# A nanobody against a Streptomyces epimerase/dehydratase family protein

The nanobody covers a surface built around a largely nonpolar helix face, with an adjoining stretch of strand and loop that carries proline, aromatic and charged side chains. This surface belongs to the target, an NAD-dependent epimerase/dehydratase family protein from Streptomyces. Every structure and every change in binding described here is computed, not measured.

Target sequence: MSVLRPHLVYGPGDRWFVPALALLARRVPTWSRGPSALGSVVHVDDLARAVSALAVPDGPSGTDGVYHVAHPRPEPMREVVATVCRELGTPPPDGAVPVEEFRSLTARALPGLSEHQVDLIVQDHWYDTSRVWRDAGVTPGAGFRERFTDCSDWYRDHLSGLPARE

Starting nanobody: QVQLVESGGGLVQAGASLRLSCAASGSISDSYIILMGWYRQAPGKQRELVAAILSASGSTNYADSVKGRFTISRDRAKNMVYLQMNSLKPEDTAVYYCNFVAFGHFSSFASWGQGTQVTVSS

Modelled complex:
């Protein structure tokens, strides 16, 4: 079976990725030391446009035709988190701690996040996604830092039911 | 996980109509669905998009070869998607697959059915 592999998806309906970043920034208000990890992110409308336009979703050998679906420009995850904080009115992280300490703080503050999910924030996790846009014949929209404001009202409404941090 | 079950395929004469149905089972909220669609694969060919419907906008997209003949629709309450195929041609002969794309944890996922054969004879 051919597989579309969307990466970090954001936009209306995302109850998981951006909400987790917002909560993380509130409960662990520090950066992981070192250069920012790069991540592949995609707006839900771009994902839908690419998938809808693909004429050939299968890959070679009939089962390993993986399309990585994300915006062509990987985003620094610090910029992703900072953009979320700015648009949602959450104080941004300040300072930095060693990555092992960051993982420990995060595991205590958000015990529902797996080690793999934390890795998506602190380790490079990006792909060359040029193939999906070429084969779909679709130009992706703006990247995360420019486009997130278009969906911030949806996230504010969704997050308004979350407990306030004491 | 969502399980997909296609039905409605068969052997028909050119010019006839068929209606394909796809049932999604499992606990999935309509609000998690990004798109639903139909794809087909003819012998010796790669799988191609036939029709898709986007959950957020309700917009539809069709392959050029089926525009005006095929119509995708959905029943949101039952998580069903349909493909009405009118004026069938021999070149529409293929295995037809339905597909859902939905939000998941820190990602999204796609599910595919096992396919239903459509054969159009002249």
């Amino acid at each position: 079976m051919s597989v579309l592999r969307p990466h970090l998806v954001y936009g209306p309906g995302d109850r998981w990725f951006v909400p987790a970043l917002a909560l993380l920034a509130r409960r662990v208000p520090t950066w992981s030391r070192g250069p920012s990890a790069l991540g592949s992110v995609v707006h839900v409308d771009d994902l839908a446009r690419a998938v809808s336009a693909l004429a050939v979703p299968d890959g070679p050998s009939g089962t390993d035709g993986v399309y990585h679906v994300a915006h062509p420009r990987p985003e620094p995850m610090r910029e992703v988190v900072a953009t979320v904080c700015r648009e949602l009115g959450t104080p941004p992280p300040d300072g930095a701690v060693p990555v092992e300490e960051f993982r420990s703080l995060t595991a205590r503050a958000l015990p529902g996040l797996s080690e793999h999910q934390v890795d998506l924030i602190v380790q490079d996790h990006w792909y060359d996604t040029s193939r999906v846009w070429r084969d779909a014949g679709v130009t992706p929209g703006a990247g995360f830092r420019e486009r997130f404001t278009d969906c911030s009202d949806w996230y504010r409404d969704h997050l308004s039911g979350l407990p306030a941090r004491e | 996980q969502v399980q997909l079950v296609e039905s409605g395929g068969g052997l028909v004469q050119a010019g006839a109509s068929l209606r394909l149905s796809c049932a999604a089972s499992g606990s999935i909220s309509d609000s998690y669905i990004i798109l639903m669609g139909w794809y087909r694969q003819a012998p010796g060919k790669q799988r191609e998009l036939v029709a898709a419907i986007l959950s957020a906008s309700g917009s539809t997209n069709y392959a050029d070869s089926v525009k005006g003949r095929f119509t995708i629709s959905r029943d949101r309450a039952k998580n069903m998607v349909y493909l009405q195929m009118n004026s069938l041609k021999p070149e529409d002969t293929a295995v037809y697959y339905c597909n859902f794309v939905a939000f998941g944890h820190f990602s999204s996922f796609a599910s595919w059915g096992q396919g239903t054969q459509v054969t159009v004879s002249s």

Numbering runs sequentially along each chain and follows no antibody scheme. At the start, the binder's first two variable loops, CDR1 and CDR2, place Ile34, Leu35 and Leu54 against the target helix bearing Val44, Ala48 and Val51. From CDR3, Phe103 rests on target Val9, Gly13 and Asp14, while Phe106 lies among target Phe17, Ala20, Gln117 and Leu120. The binder's framework covers the loop around target Pro57. Each trial modifies the working design, the best variant up to that point, and is compared with it.

## 1. Phe103Arg

Replacing Phe103 with arginine in CDR3 gives a variant that ranks lower. The original ring lies across target Val9, Gly13 and Asp14, whereas the arginine variant cannot be placed reliably on the target. Asp14 might seem an inviting partner for a positive charge, but this patch appears to prefer a flat, nonpolar group. Phe103 stays.

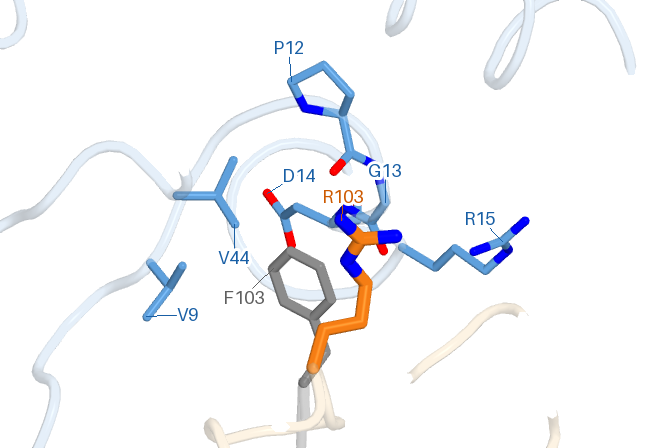
Phe103Arg, laid onto the earlier pose near target Val9, Gly13 and Asp14, with the old side chain in gray, the new one in orange and target residues in blue. Only one of the repeated predictions is pictured each time, with dashes for its possible hydrogen bonds; the text follows the consensus of the predictions, so the two can differ.

## 2. Gly104Ile

The predicted effect of Gly104Ile, at the next CDR3 position, is negative. Glycine only grazes target Trp16, and with isoleucine the binding geometry becomes uncertain. A bulky, β-branched residue may crowd this spot or restrict a backbone shape that glycine allows. The replacement is dropped.

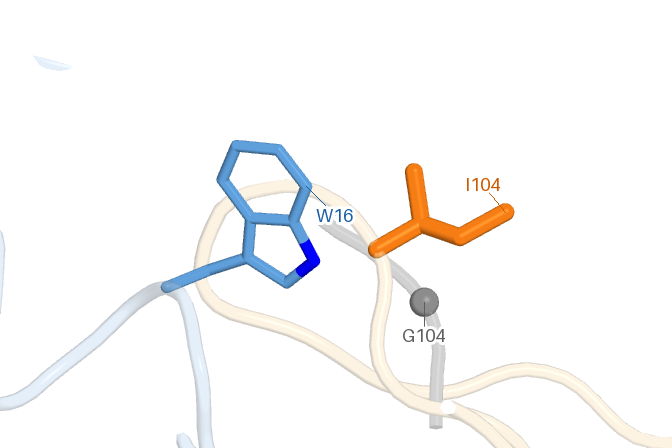
Gly104Ile beside target Trp16.

## 3. Leu35Asp and Ala52Glu

With Leu35Asp in CDR1 and Ala52Glu in CDR2, the binder ranks lower. In the working design, Leu35 sits against target Ala48 and Val51, and binder Ala52 brushes target Ser52. The variant has no dependable modelled arrangement. Burying carboxylates on this helix face would probably cost hydration with little in return, although the two effects cannot be separated. Neither replacement is kept.

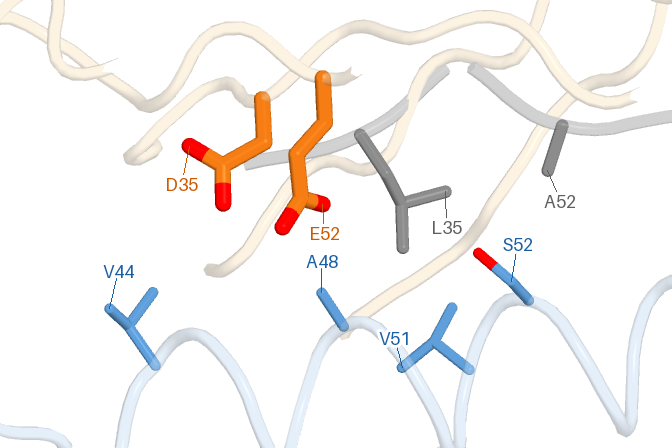
Leu35Asp and Ala52Glu with target Val44, Ala48, Val51 and Ser52.

## 4. Ser108Arg

Ser108Arg in CDR3 has a negative predicted effect. The small serine fits against target Pro6, while the arginine variant yields no trustworthy picture of the complex. There may be too little room beside the target strand for a long, charged side chain. The working design is unchanged.

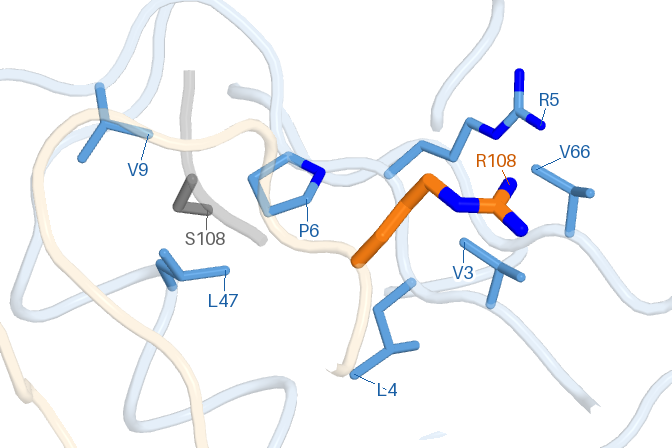
Ser108Arg, laid onto the earlier pose, with target residues including Leu4, Pro6, Val9 and Leu47.

## 5. Val101Ile

The CDR3 replacement Val101Ile ranks about level with the working design. Its extra carbon turns a glancing contact with target Val51 into real packing, while framework Trp112 of the binder loses contact with target Met1. The added packing brings no net predicted benefit, and valine is retained.

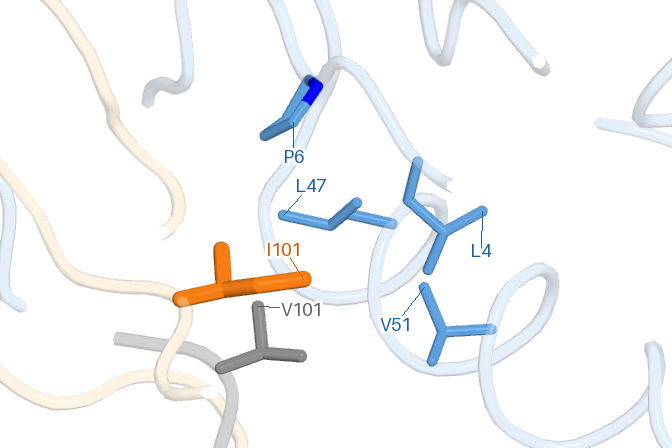
Val101Ile among target Leu4, Pro6, Leu47 and Val51.

## 6. Ala56Arg

With Ala56Arg in CDR2, the design ranks higher. Alanine makes no consistent contact, but arginine reaches far enough to lie against target Pro12 and form a salt bridge with target Asp45. The binder shifts, giving up the hydrogen bond from its Tyr39 to the backbone of target Val51 and the contact of its Trp112 with target Met1.

Arginine seems well matched to this site, offering a hydrocarbon stem to the proline and a charged tip to the carboxylate. The variant becomes the working design.

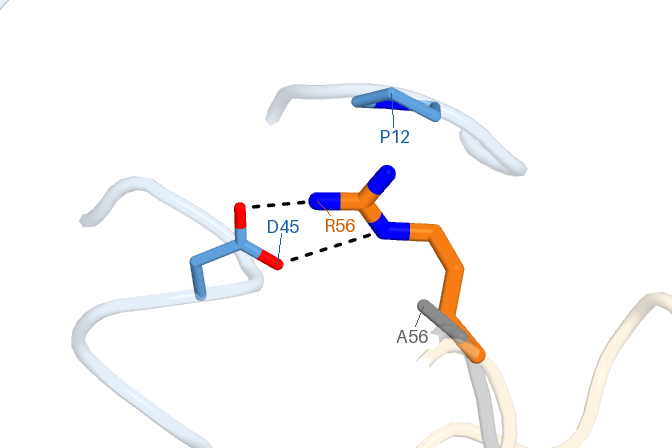
Ala56Arg with target Pro12 and Asp45.

## 7. Phe103Lys and Gly104Asp

Together, Phe103Lys and Gly104Asp have a strongly negative predicted effect. In the working design, Phe103 covers target Val9, Gly13, Asp14 and Val44, and Gly104 lies at the edge of target Trp16. With both CDR3 positions charged, the binder's placement is unresolved. Loss of the ring is a plausible contributor, given trial 1, but the aspartate's share is unknown. Both replacements are discarded.

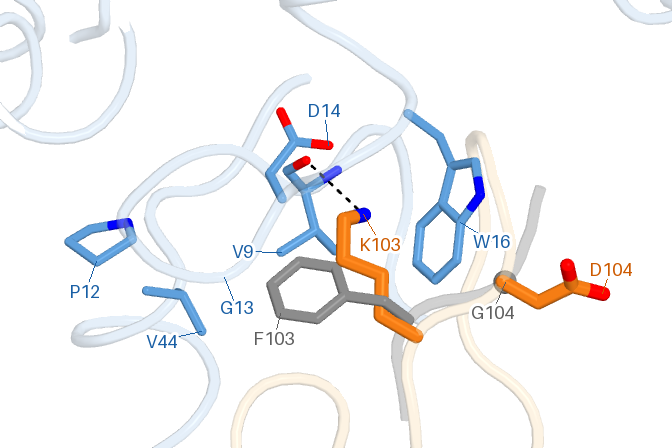
Phe103Lys and Gly104Asp near target Val9, Gly13, Asp14, Trp16 and Val44.

## 8. Gly104Ala

The predicted effect of Gly104Ala is roughly neutral. The new methyl group rests on target Trp16, and the binder moves. Its Tyr32, Ile34 and Leu49 gain contacts with target Pro12, Ala48 and Ala55, respectively, while its Asn61 loses a hydrogen bond to the backbone of target Ser52 and its Phe106 leaves target Leu113. Position 104 apparently tolerates a methyl group more readily than the bulk of isoleucine. Glycine remains in the working design.

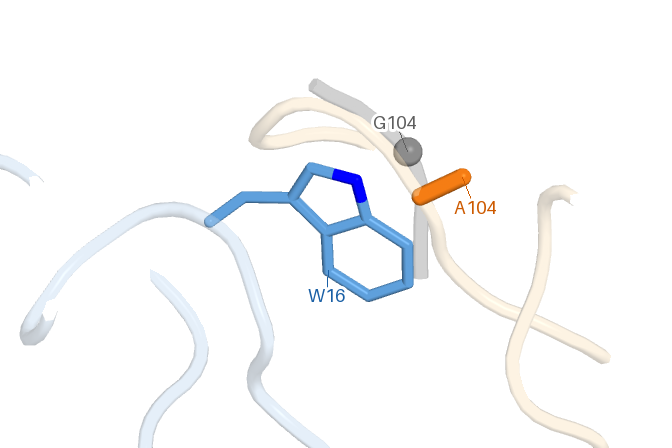
Gly104Ala beside target Trp16.

## 9. Arg56Phe

Arg56Phe in CDR2 ranks far lower. Arginine engages target Pro12 and Asp45, and no reliable complex emerges with phenylalanine. A ring could in principle stack on proline, but it cannot supply the salt bridge. Since the starting design has a defined interface with alanine here, a rigid hydrophobic group beside the carboxylate may carry a penalty of its own. Arg56 is kept.

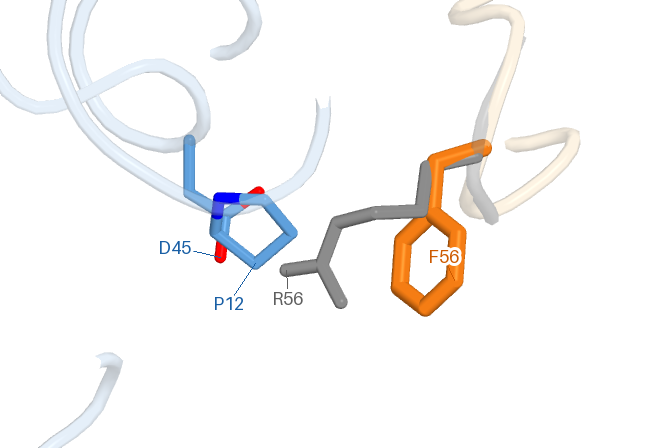
Arg56Phe, laid onto the earlier pose, with target Pro12 and Asp45.

## 10. Leu54Ile and Ser108Ala

Combining Leu54Ile in CDR2 with Ser108Ala in CDR3 has a large positive predicted effect. Isoleucine keeps leucine's contact with target Ala48 and extends it to target Arg49. Alanine settles on target Pro6, where serine by this stage only skims target Pro6, His7 and Val9.

As the binder repositions, its Phe106 forms a backbone-to-backbone hydrogen bond with target Val9 and leaves target Leu120. Binder Tyr32 gains a hydrogen bond to target Arg15, and binder Ile34 exchanges target Leu47 for Ala48. Two modest changes of shape may let the loops seat more closely, though neither can be credited alone. Both are carried forward.

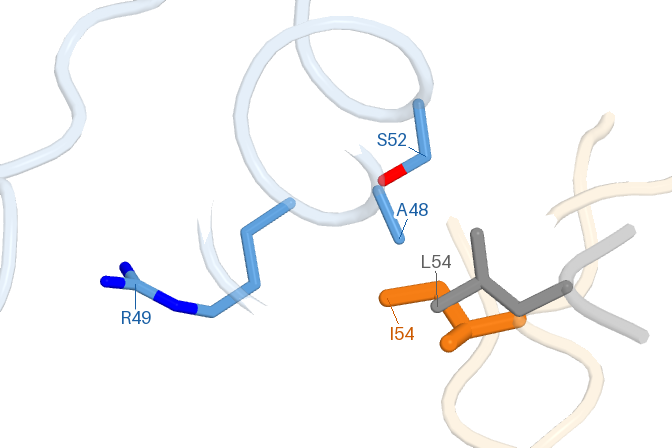
Leu54Ile with target Ala48, Arg49 and Ser52.

## 11. Leu35Glu and Ala108Leu

The variant carrying Leu35Glu in CDR1 and Ala108Leu in CDR3 ranks much lower. Glutamate retains the contact with target Val51 but loses target Ser52, while the new leucine reaches target Leu4 as well as Pro6. In the shifted complex, binder Arg47 leaves target Met1, binder Ile54 leaves target Arg49, and binder Asn61 loses its hydrogen bond to the backbone of target Ser52. Charge against the helix, bulk against the strand, or both could be responsible. The pair is rejected.

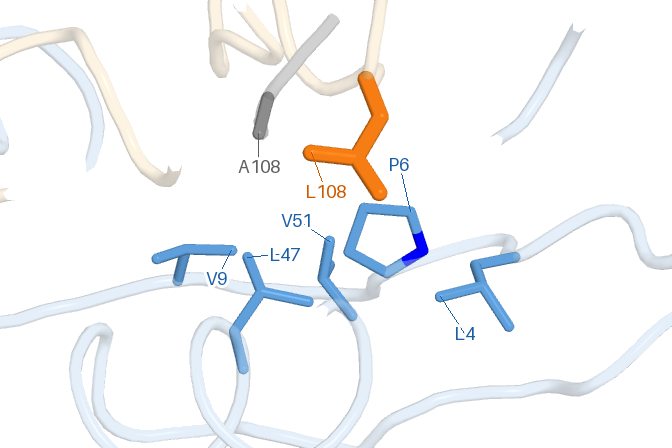
Ala108Leu among target Leu4, Pro6, Val9, Leu47 and Val51.

## 12. Ile54Ser

For Ile54Ser in CDR2, the predicted effect is strongly negative. Isoleucine covers target Ala48 and Arg49, whereas serine makes only a faint contact with target Asp45. The binder shifts and picks up some contacts elsewhere, but its Tyr32 parts from target Arg15 and its Leu35 from target Val51. A short polar side chain probably cannot cover the helix as leucine or isoleucine does. Ile54 stays.

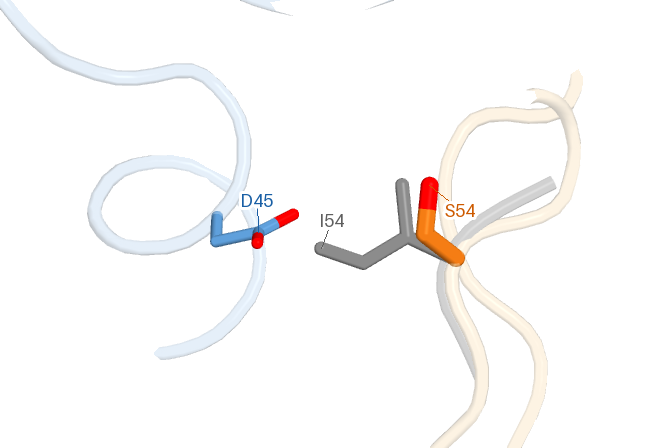
Ile54Ser near target Asp45, with the old binder laid onto the new pose.

## 13. Ala110Gln

Ala110Gln, late in CDR3, ranks far higher. Alanine has no lasting contact with the target, while the longer glutamine lies against target Leu4. The binder's framework also changes partners: Tyr39 meets target Pro57, Gln46 meets target Val56, and Arg47 leaves target Met1 and forms a salt bridge with target Asp58. Binder Tyr32 loses its hydrogen bond to target Arg15, and binder His105 its contact with target Trp16.

Glutamine can offer its methylene groups to a leucine while keeping its amide hydrated. The gain may reflect both this contact and the accompanying framework interactions. The replacement joins the working design.

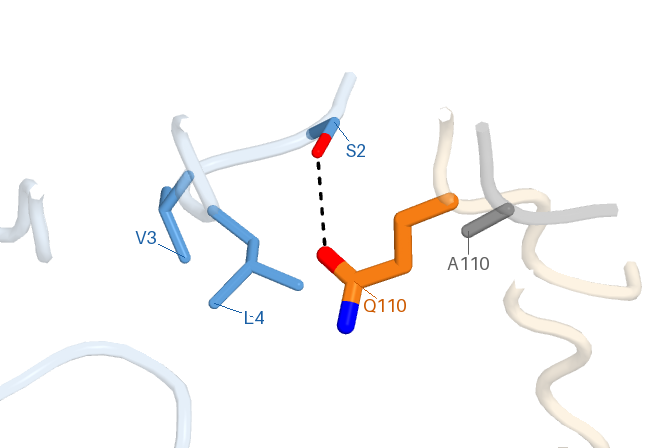
Ala110Gln beside target Ser2, Val3 and Leu4.

## 14. Ala108Met

The predicted effect of Ala108Met in CDR3 is negative. Alanine contacts only target Pro6, while methionine also reaches target Leu4, Leu47 and Val51. The binder shifts, however. Its Ser29 gains a hydrogen bond to target Arg15 and its Tyr32 moves from that arginine to target Pro12 and Gly13, but its Ile34 and Gln46 lose target Val44 and Val56. Richer local packing seems to come at the expense of the overall fit, and alanine is retained.

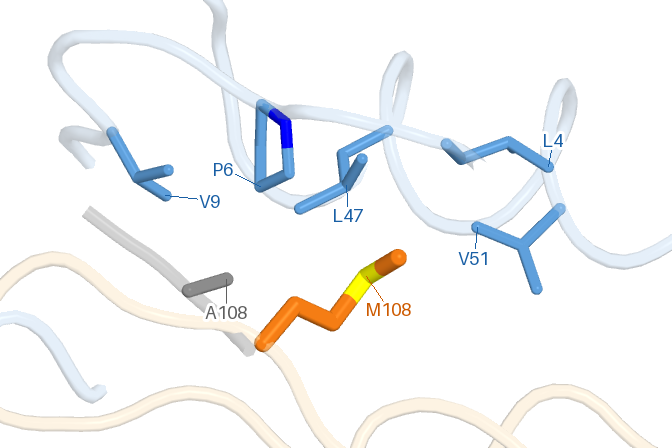
Ala108Met with target Leu4, Pro6, Val9, Leu47 and Val51.

## 15. Phe103Ala and Ser107Thr

With Phe103Ala and Ser107Thr in CDR3, the design ranks far lower. Phenylalanine spans target Val9, Gly13, Asp14, Trp16 and Val44, of which alanine keeps only Val9. Serine hydrogen-bonds to the backbone of target Pro6 and His7, while threonine, despite its hydroxyl, holds no stable contact. Among other rearrangements, binder Tyr39 and Gln46 lose target Pro57 and Val56. Both the lost ring and the lost hydrogen bonds could matter, and neither replacement is adopted.

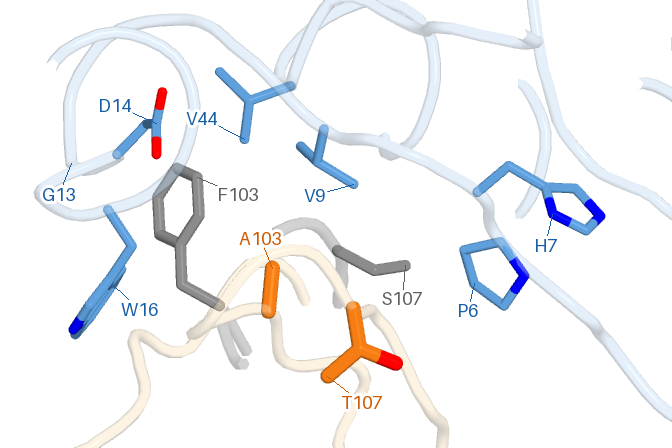
Phe103Ala and Ser107Thr with target Pro6, His7, Val9, Gly13, Asp14, Trp16 and Val44.

## 16. Ala108Arg

Ala108Arg has a large negative predicted effect. Arginine gives up alanine's contact with target Pro6 and finds no steady partner. Binder Phe109 now meets target Pro6 and Val9, but binder Phe106 loses its backbone hydrogen bond with target Val9 and its contact with target Trp16. The salt bridge from binder Arg47 to target Asp58 also disappears. Together with trials 4 and 14, this suggests that position 108 suits a small residue. The working design keeps alanine.

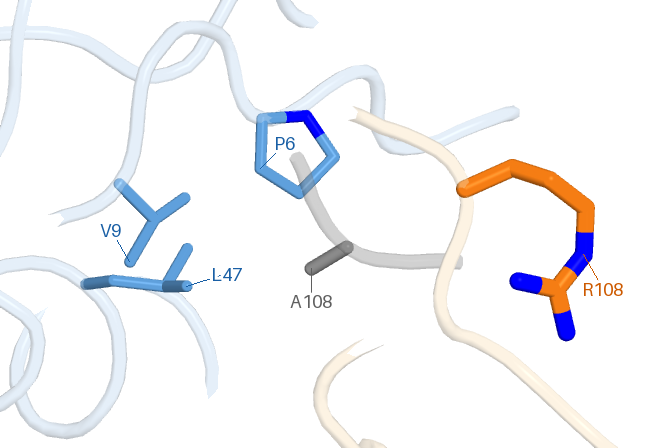
Ala108Arg near target Pro6, Val9 and Leu47.

## The final design

The best design overall is the one from trial 13, carrying Leu54Ile, Ala56Arg, Ser108Ala and Ala110Gln. It ranks far higher than the starting nanobody, and its interface is predicted with confidence.

Final sequence: QVQLVESGGGLVQAGASLRLSCAASGSISDSYIILMGWYRQAPGKQRELVAAIISRSGSTNYADSVKGRFTISRDRAKNMVYLQMNSLKPEDTAVYYCNFVAFGHFSAFQSWGQGTQVTVSS

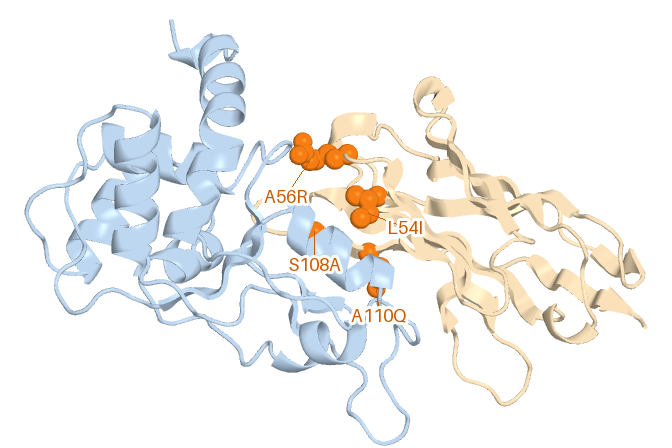
The whole final complex, with the target in pale blue, the binder in pale orange and the side chains that differ from the start as orange spheres.

## What this target wants from a binder

Along the target helix, the predictions favor aliphatic side chains: isoleucine at binder position 54 and probably leucine at 35, although the latter is changed only in paired replacements. At binder position 56 they favor arginine, which reaches target Pro12 and Asp45.

In CDR3, they favor phenylalanine at 103, glycine or alanine at 104, a small residue such as alanine at 108, and glutamine at 110, against target Leu4. Binder Phe106 and Ser107 hydrogen-bond to the target backbone, with the Phe106 ring lying against target Trp16 and Phe17, and framework Arg47 pairs with target Asp58. These contacts look worth preserving, though no trial isolates them.

The changes to avoid, on these predictions, are removal of the ring at binder position 103, bulk at 104 or 108, serine at 54, phenylalanine at 56, and probably acidic groups against the nonpolar helix face. Extra contacts at one position do not ensure stronger predicted binding, so each replacement is best judged by how the whole interface responds.